# Designing a minibinder against a fly cytochrome P450

Our target is cytochrome P450 4p1-like from Schizophora, possibly a single domain of it: MLTPTFHFNILNQFQEVFKTESLKFLQQFKGQDEAIISLNDVIPRFTLNSICETAMGVKLDEMAEKGDRYRENFRQIEECFIRRMTNPLLWSDSLFNMFAAKDYASALDVVHGFSSEIIAKRRVLLKDELDNGETTQTANDDEFIPKKRFAMLDTLIYAEKDGLIDHIGICEEVDTLMFEGYDTTSIGLIFGLMNMSLNPDKQEIVYQEIQEHIDDELSNLDISHLNKLKYLEYFIKETMRLFPSVPDMGRETNKETELANGLILPKGSQIVIHVFDIHRNPKYWDSPDEFRPERFLPENCQNRHTYAYIPFSAGQRNCIGQKYAMQEMKTLMVVLLKHFQVLPIIDPKEIVFQTGITLRTQNKIKVKLVRRK

We start from this 71-residue minibinder: GHKKTHKFESRSGFDVYVMLFFDDDDRVVNVLVIVKSKDGRPASISYEEVEEILRRLGVDPEDVPILVVLR

Folding the sequences together gives this model.
Amino acid sequence: MLTPTFHFNILNQFQEVFKTESLKFLQQFKGQDEAIISLNDVIPRFTLNSICETAMGVKLDEMAEKGDRYRENFRQIEECFIRRMTNPLLWSDSLFNMFAAKDYASALDVVHGFSSEIIAKRRVLLKDELDNGETTQTANDDEFIPKKRFAMLDTLIYAEKDGLIDHIGICEEVDTLMFEGYDTTSIGLIFGLMNMSLNPDKQEIVYQEIQEHIDDELSNLDISHLNKLKYLEYFIKETMRLFPSVPDMGRETNKETELANGLILPKGSQIVIHVFDIHRNPKYWDSPDEFRPERFLPENCQNRHTYAYIPFSAGQRNCIGQKYAMQEMKTLMVVLLKHFQVLPIIDPKEIVFQTGITLRTQNKIKVKLVRRK
Amino acid sequence: GHKKTHKFESRSGFDVYVMLFFDDDDRVVNVLVIVKSKDGRPASISYEEVEEILRRLGVDPEDVPILVVLR
Repeated sequence: MLTPTFHFNILNQFQEVFKTESLKFLQQFKGQDEAIISLNDVIPRFTLNSICETAMGVKLDEMAEKGDRYRENFRQIEECFIRRMTNPLLWSDSLFNMFAAKDYASALDVVHGFSSEIIAKRRVLLKDELDNGETTQTANDDEFIPKKRFAMLDTLIYAEKDGLIDHIGICEEVDTLMFEGYDTTSIGLIFGLMNMSLNPDKQEIVYQEIQEHIDDELSNLDISHLNKLKYLEYFIKETMRLFPSVPDMGRETNKETELANGLILPKGSQIVIHVFDIHRNPKYWDSPDEFRPERFLPENCQNRHTYAYIPFSAGQRNCIGQKYAMQEMKTLMVVLLKHFQVLPIIDPKEIVFQTGITLRTQNKIKVKLVRRK
Repeated sequence: GHKKTHKFESRSGFDVYVMLFFDDDDRVVNVLVIVKSKDGRPASISYEEVEEILRRLGVDPEDVPILVVLR
């Protein structure tokens, strides 16, 4: 009876993407015994490549100049968005349009043009699968779309044939998948690897756990074995406690709401939940500024208030959600830590956070990689 | 592989379309949930309601990617 071995087929496809991209990430250090890297400069390539393949079926590194233009303009959109959020003068639409919107609009045109081209090519590749409900996972990959991978975009194209979503809806959802799957996971990895560098005793615990469960050839680097890496999971959870990717979240009431303390909120009240501060509240967290993965051992979670730990935004989708992010982060960390120690360059007291939708710093976060013997 | 589409009504009265995508071994490999408003209210659904619907269809929400689209 082999039923349990078939439950994770699509997550295994994502696992192959994450493994391949992790090995490509590692390749940039080939022949180097030591490297100093800015995590902010290198991590986004891994996460953008991964989400392009899982969401759109596109191997971005194989697209030469188009791939490079896409990455650069995607980065420009993110930077322009953060600049607007951190400069009150640009909150005015008139001032934004005057000083910044041309560069933003130009970058949007490049990104949307790329997405539209991929959607069009994917429709052609799925033509036989759209007829009579038959499926062929992919056509030949001479158009840079992997023939054996089922992308999230494919589900939207099938829904379009059934009249459940239109082309504009597909474009909006693709953009949402790209931004959600790229930025929040990048931030989690950047701070996760920073915390590895700042906590060498805990990095060693993670390394020994990896050595116990994952072979040196990575032949068993699958979701089943990743799920055995409990201390790495606690390490990532503690990272997201102290460095949540979305440090503040907004809510709006849809009706008059009475709080437990008797306060009545009118319909349409704007509520901001300060996740960053909740995760540091000493009412819920002993020594809240201490990095301590052991907080997430089952015996230490028993009396924690359900909402004391809210590391993911309410807008995060399950296809890009917590399971995807954890699997992606674990995979890169496993591959990297098997080959390198991660050593500190920064003093954590020198970290200066920026205001924004996602957690950002004024200075780039650098680490030193030292090849393991 | 093939697909199947199921239609539900949410507790809030929205149309809910659940598309299940199967591989060649008849395992569910992807789920698309489309929630449509029919009365001008912004479409919404809670994650808990999505999980309940999927479990009724024999799909463990922990085992598959789920994309939720609100239209």

The target's site combines hydrophobic helical residues, including I10, M152, Y158 and L177, with a loop around L164, the acidic D162, E172 and E173, and a loop around R317. The binder meets it mainly through four strands. Every structure and outcome here is a computer prediction, with no laboratory measurement behind it.

## 1. Binder positions 21 and 24

We begin with F to H at position 21 and D to E at position 24, and predicted affinity decreases sharply. In strand 2, F21 rests against the target's F150, T155 and Y158, while the loop residue D24 only grazes the target. The variant cannot be placed with confidence. A polar histidine may suit that greasy patch poorly, though the edits are not separated.

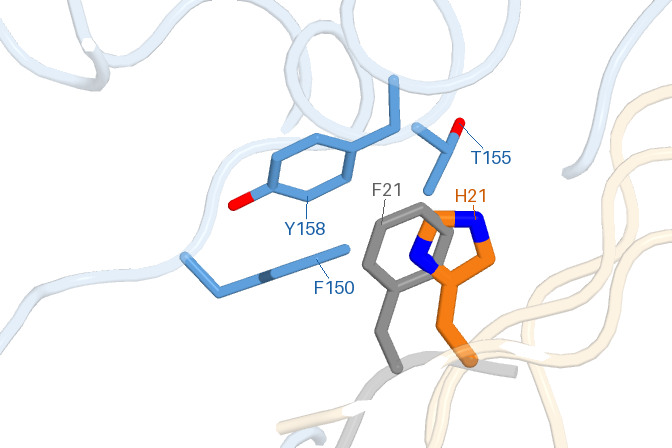
F to H at position 21 beside target F150, T155 and Y158, with the old side chain gray, the new one orange and the target's residues blue. These views use one predicted model apiece and draw its polar contacts as dashes; the description keeps to bonds found in a majority of the models.

## 2. Binder position 34

With I to A at position 34, predicted affinity decreases. This strand 3 residue touches target L164 either way, but the pose shifts. Binder L32 picks up target A159, while binder K36 loses its packing and backbone hydrogen bond to L164. Isoleucine's bulk probably helps seat the strand.

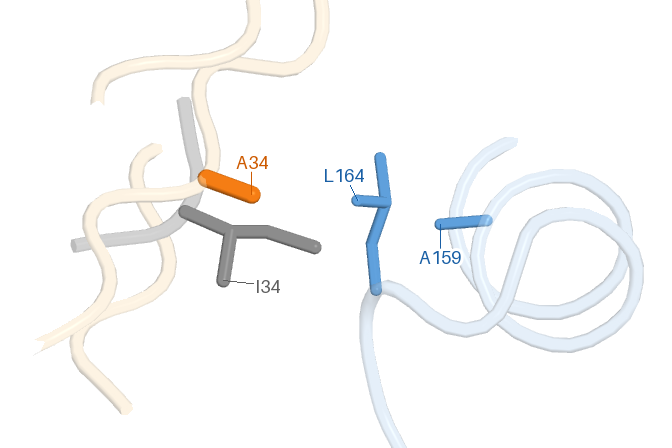
I to A at position 34, with target A159 and L164.

## 3. Binder position 19

Changing M to G at position 19 brings a large decrease in predicted affinity. From strand 2, methionine reaches across the target's Y158, A159 and L164. Without it, no reliable pose emerges, perhaps because glycine both empties that space and loosens the strand.

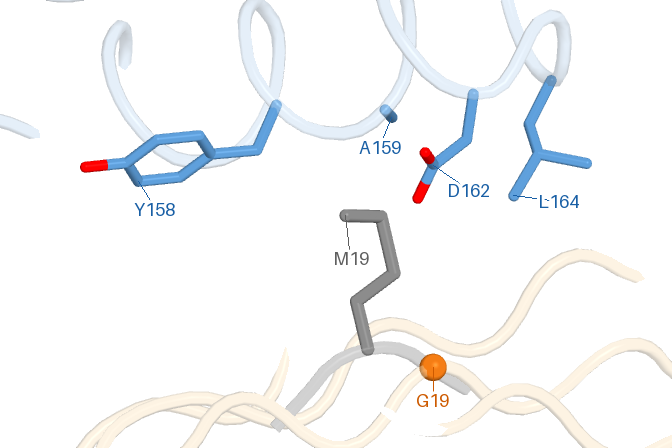
M to G at position 19, with target Y158, A159, D162 and L164.

## 4. Binder position 21

Next is F to V at position 21, alone, and predicted affinity decreases steeply. The binder's placement becomes uncertain. Valine is hydrophobic, but probably too short to cover the target's F150, T155 and Y158 as the ring does.

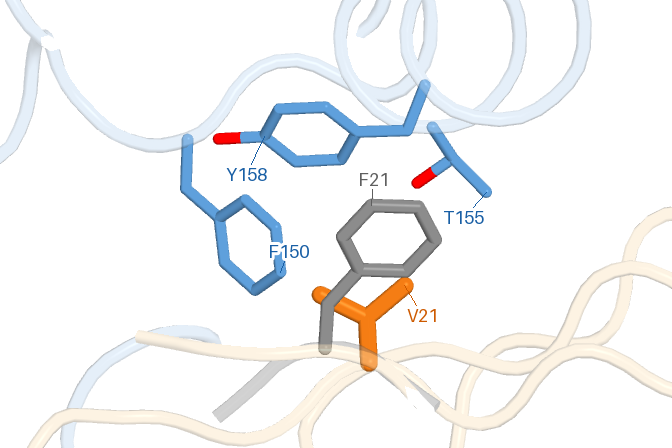
V in place of F at position 21, with target F150, T155 and Y158.

## 5. Binder position 65

With P to Y at position 65, predicted affinity increases. Proline, in strand 4, touches only target I10. Tyrosine also reaches L11, F14, I320 and Y324, and hydrogen-bonds to Q327. A large ring with a polar tip seems well matched to this mostly hydrophobic pocket. The variant becomes the current lead.

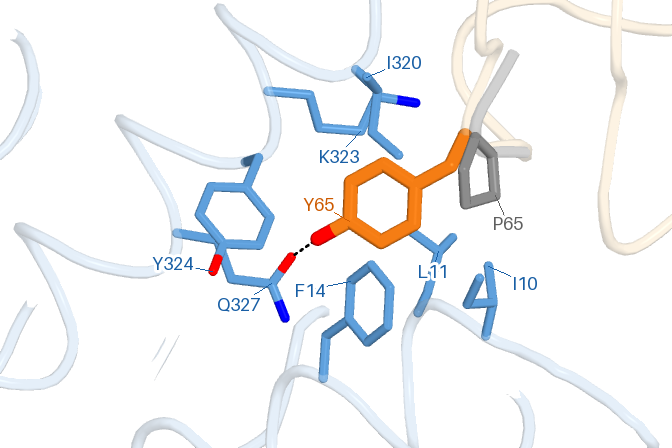
P to Y at position 65, among target I10, L11, F14, I320, Y324 and Q327.

## 6. Binder positions 32 and 62

Pairing L to Y at position 32 with E to K at position 62 greatly decreases predicted affinity. In strand 3, tyrosine keeps leucine's contacts with target T155 and L156 and adds A159, but binder L67 loses L156. At loop position 62, a backbone hydrogen bond to target K323 fades to a passing touch. Crowding or repulsion between the lysines could be responsible.

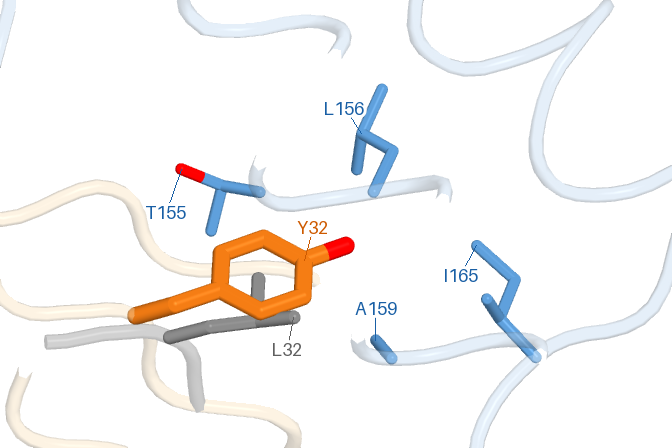
L to Y at position 32, with target T155, L156, A159 and I165.

## 7. Binder positions 29 and 64

Now take V to L at position 29 and V to D at position 64: predicted affinity decreases a great deal. The pose moves, and position 29, in strand 3, leaves target N9. Loop position 64 trades a backbone hydrogen bond to target K323 for packing on N9 and L11, putting a charge beside a leucine. Despite gains farther along strand 4, binder Y65 loses target I10 and L11, which may be the main cost.

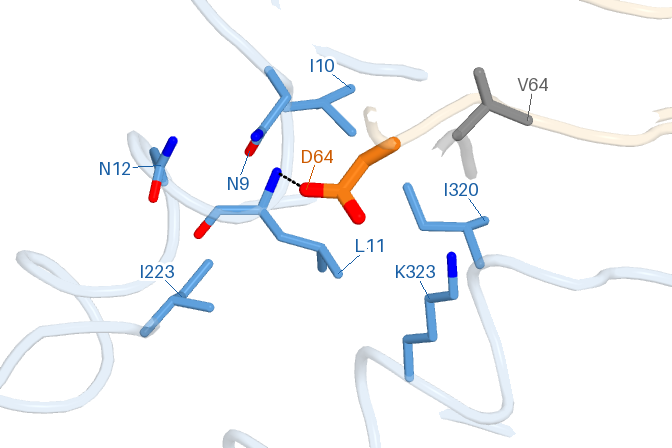
V to D at position 64, with target N9, I10, L11 and K323.

## 8. Binder position 65

For Y to K at position 65, predicted affinity decreases. In a shifted pose, lysine hydrogen-bonds to target Q13 and touches F14 and M152, giving up tyrosine's other partners. A flexible, charged chain apparently fills the pocket less well, so we keep Y65.

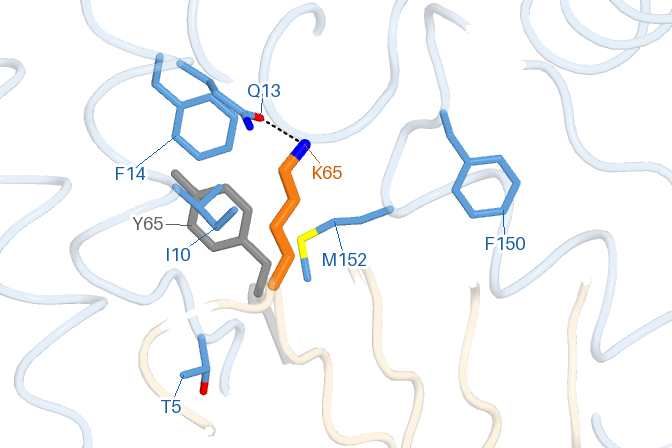
Y to K at position 65, with the old binder laid onto the new pose, near target Q13, F14 and M152.

## 9. Binder positions 30 and 34

Together, N to R at position 30 and I to V at position 34 cause a steep decrease in predicted affinity. In the current lead, these strand 3 residues touch target I10 and L164, respectively. The variant has no dependable pose, so we cannot tell whether the added charge or the trimmed side chain matters more.

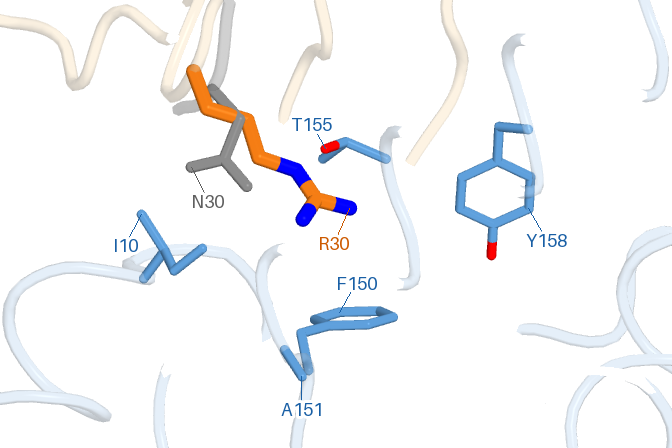
N to R at position 30, with target I10, F150 and T155.

## 10. Binder position 21

We try F to Y at position 21, and predicted affinity decreases. The ring still lies on target T155 and Y158, and gains a hydrogen bond to the T155 backbone. However, binder M19 loses Y158 and binder Y65 loses I10. Keeping a large ring seems to limit the damage, but the hydroxyl may disturb the surrounding fit.

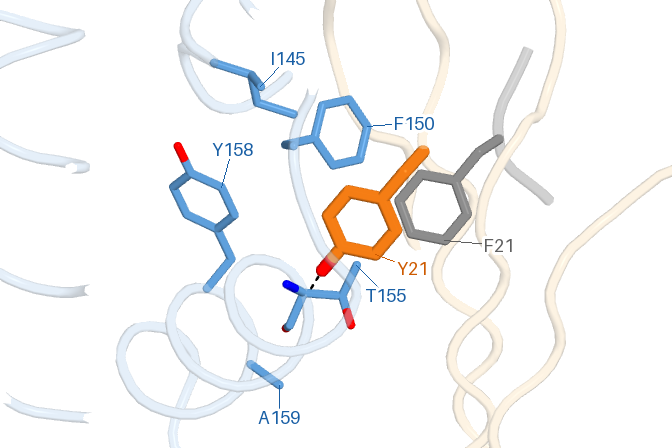
F to Y at position 21, with target F150, T155 and Y158.

## 11. Binder positions 3 and 44

Predicted affinity increases with K to Y at position 3 and S to Q at position 44. In strand 1, lysine packs against target Y158 and forms a salt bridge with D162. Tyrosine lies against both and hydrogen-bonds to D162. Loop position 44 has no lasting target contact either way, so the tyrosine is the likelier cause, though it is not tested alone. Both edits join the current lead.

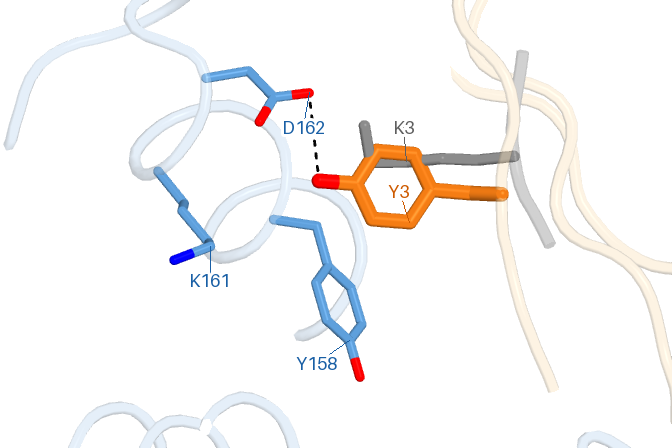
K to Y at position 3, with target Y158, K161 and D162.

## 12. Binder positions 30 and 69

Combining N to R at position 30 with V to F at position 69 decreases predicted affinity sharply. Arginine settles on target F150 and T155, which asparagine only brushes, and position 69 in strand 4 stays on target E173. The pose shifts, but the contacts do not explain the loss.

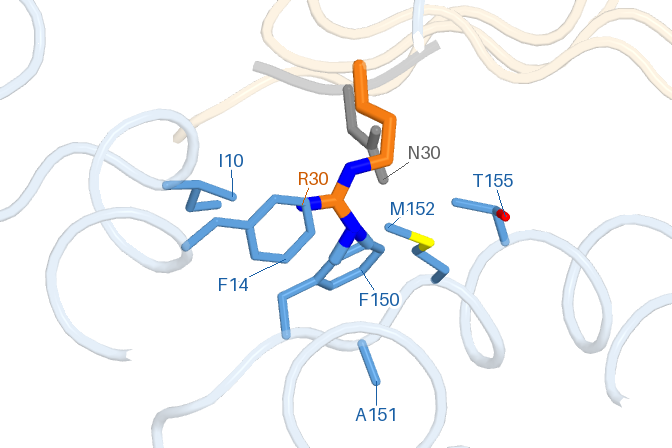
N to R at position 30, among target I10, F150, M152 and T155.

## 13. Binder positions 17 and 30

With Y to G at position 17 and N to F at position 30, predicted affinity increases. Glycine in strand 2 nearly lets go of target L164, but phenylalanine packs against target I10, F150, M152 and T155. Elsewhere, binder T5 gains a hydrogen bond to D162, and V29 and I34 reach L11 and I165, while Y65 loses I320. Filling the hydrophobic patch plausibly outweighs the losses, although neither edit is isolated. The current lead takes both.

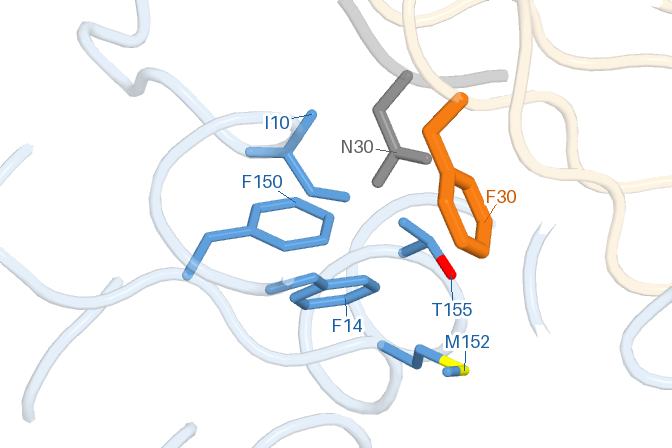
N to F at position 30, among target I10, F150, M152 and T155.

## 14. Binder positions 32 and 70

After L to N at position 32 and L to Q at position 70, predicted affinity is essentially unchanged. Asparagine replaces packing on target T155 and L156 with hydrogen bonds to T155. Position 70, in strand 4, loses its packing on target Q316 and R317 and its backbone hydrogen bond to N318. The new bonds may offset the losses. We keep the current lead.

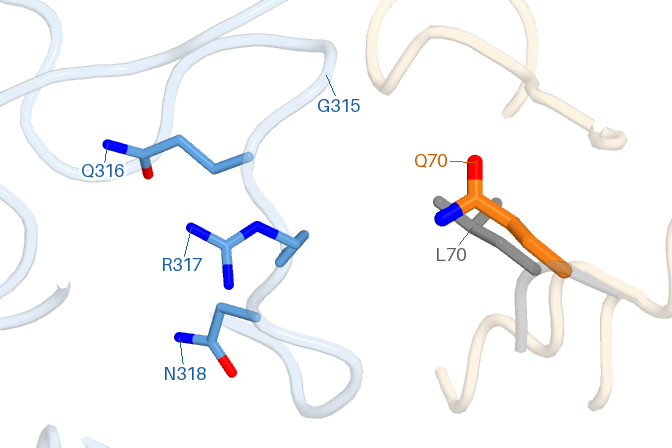
L to Q at position 70, with target G315, Q316, R317 and N318.

## 15. Binder positions 62 and 67

With E to F at position 62 and L to I at position 67, we see a large decrease in predicted affinity. Position 62 loses its faint touch on target K323. In strand 4, isoleucine keeps target M152 but loses L177, and binder V68 loses its backbone pairing with target C319. Branching near the backbone may misalign the strand, though either edit could contribute.

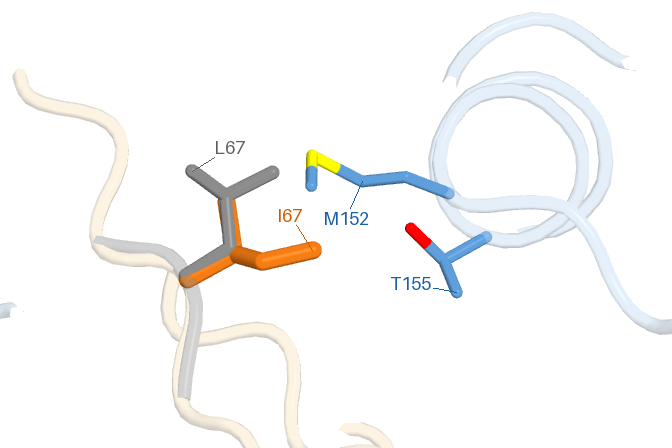
L to I at position 67, with the old binder laid onto the new pose, near target M152 and T155.

## What the predictions favor

The best design overall is variant 13: GHYKTHKFESRSGFDVGVMLFFDDDDRVVFVLVIVKSKDGRPAQISYEEVEEILRRLGVDPEDVYILVVLR

It carries Y3, G17, F30, Q44 and Y65. Its predicted affinity is far above the starting design's, and its interface is modelled with confidence.

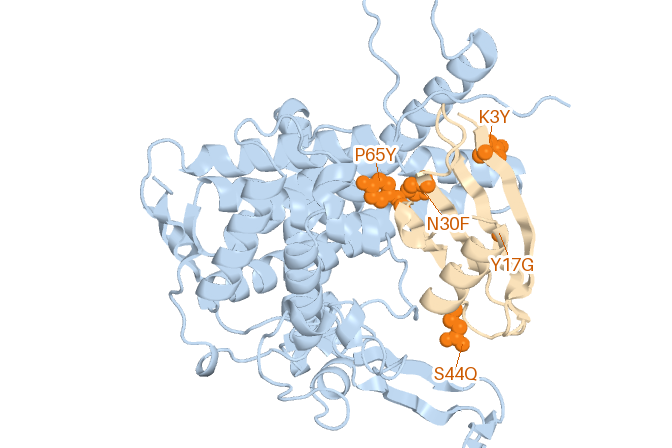
The final complex, with the target pale blue, the binder pale orange and the side chains that differ from the start as orange spheres.

The predictions favor broad hydrophobic coverage of this target. The firmest evidence is for binder Y65 in the pocket by L11, F14 and Y324, F21 on T155 and Y158, and the bulk of M19 and I34 against L164. Paired edits also support phenylalanine at 30, over I10, F150 and M152, and tyrosine at 3, beside Y158 and D162. The favored design keeps L67 on M152 and L177, V68 paired with the target's backbone at C319, and R71 salt-bridged to E172 and E173.

The predictions argue against shrinking binder positions 19, 21 or 34, adding polarity at 21, or putting lysine at 65. Arginine at 30 and edits at 62 are also suspect, though they appear only alongside other edits. Throughout, an extra contact seems worth little if it unseats the rest of the interface.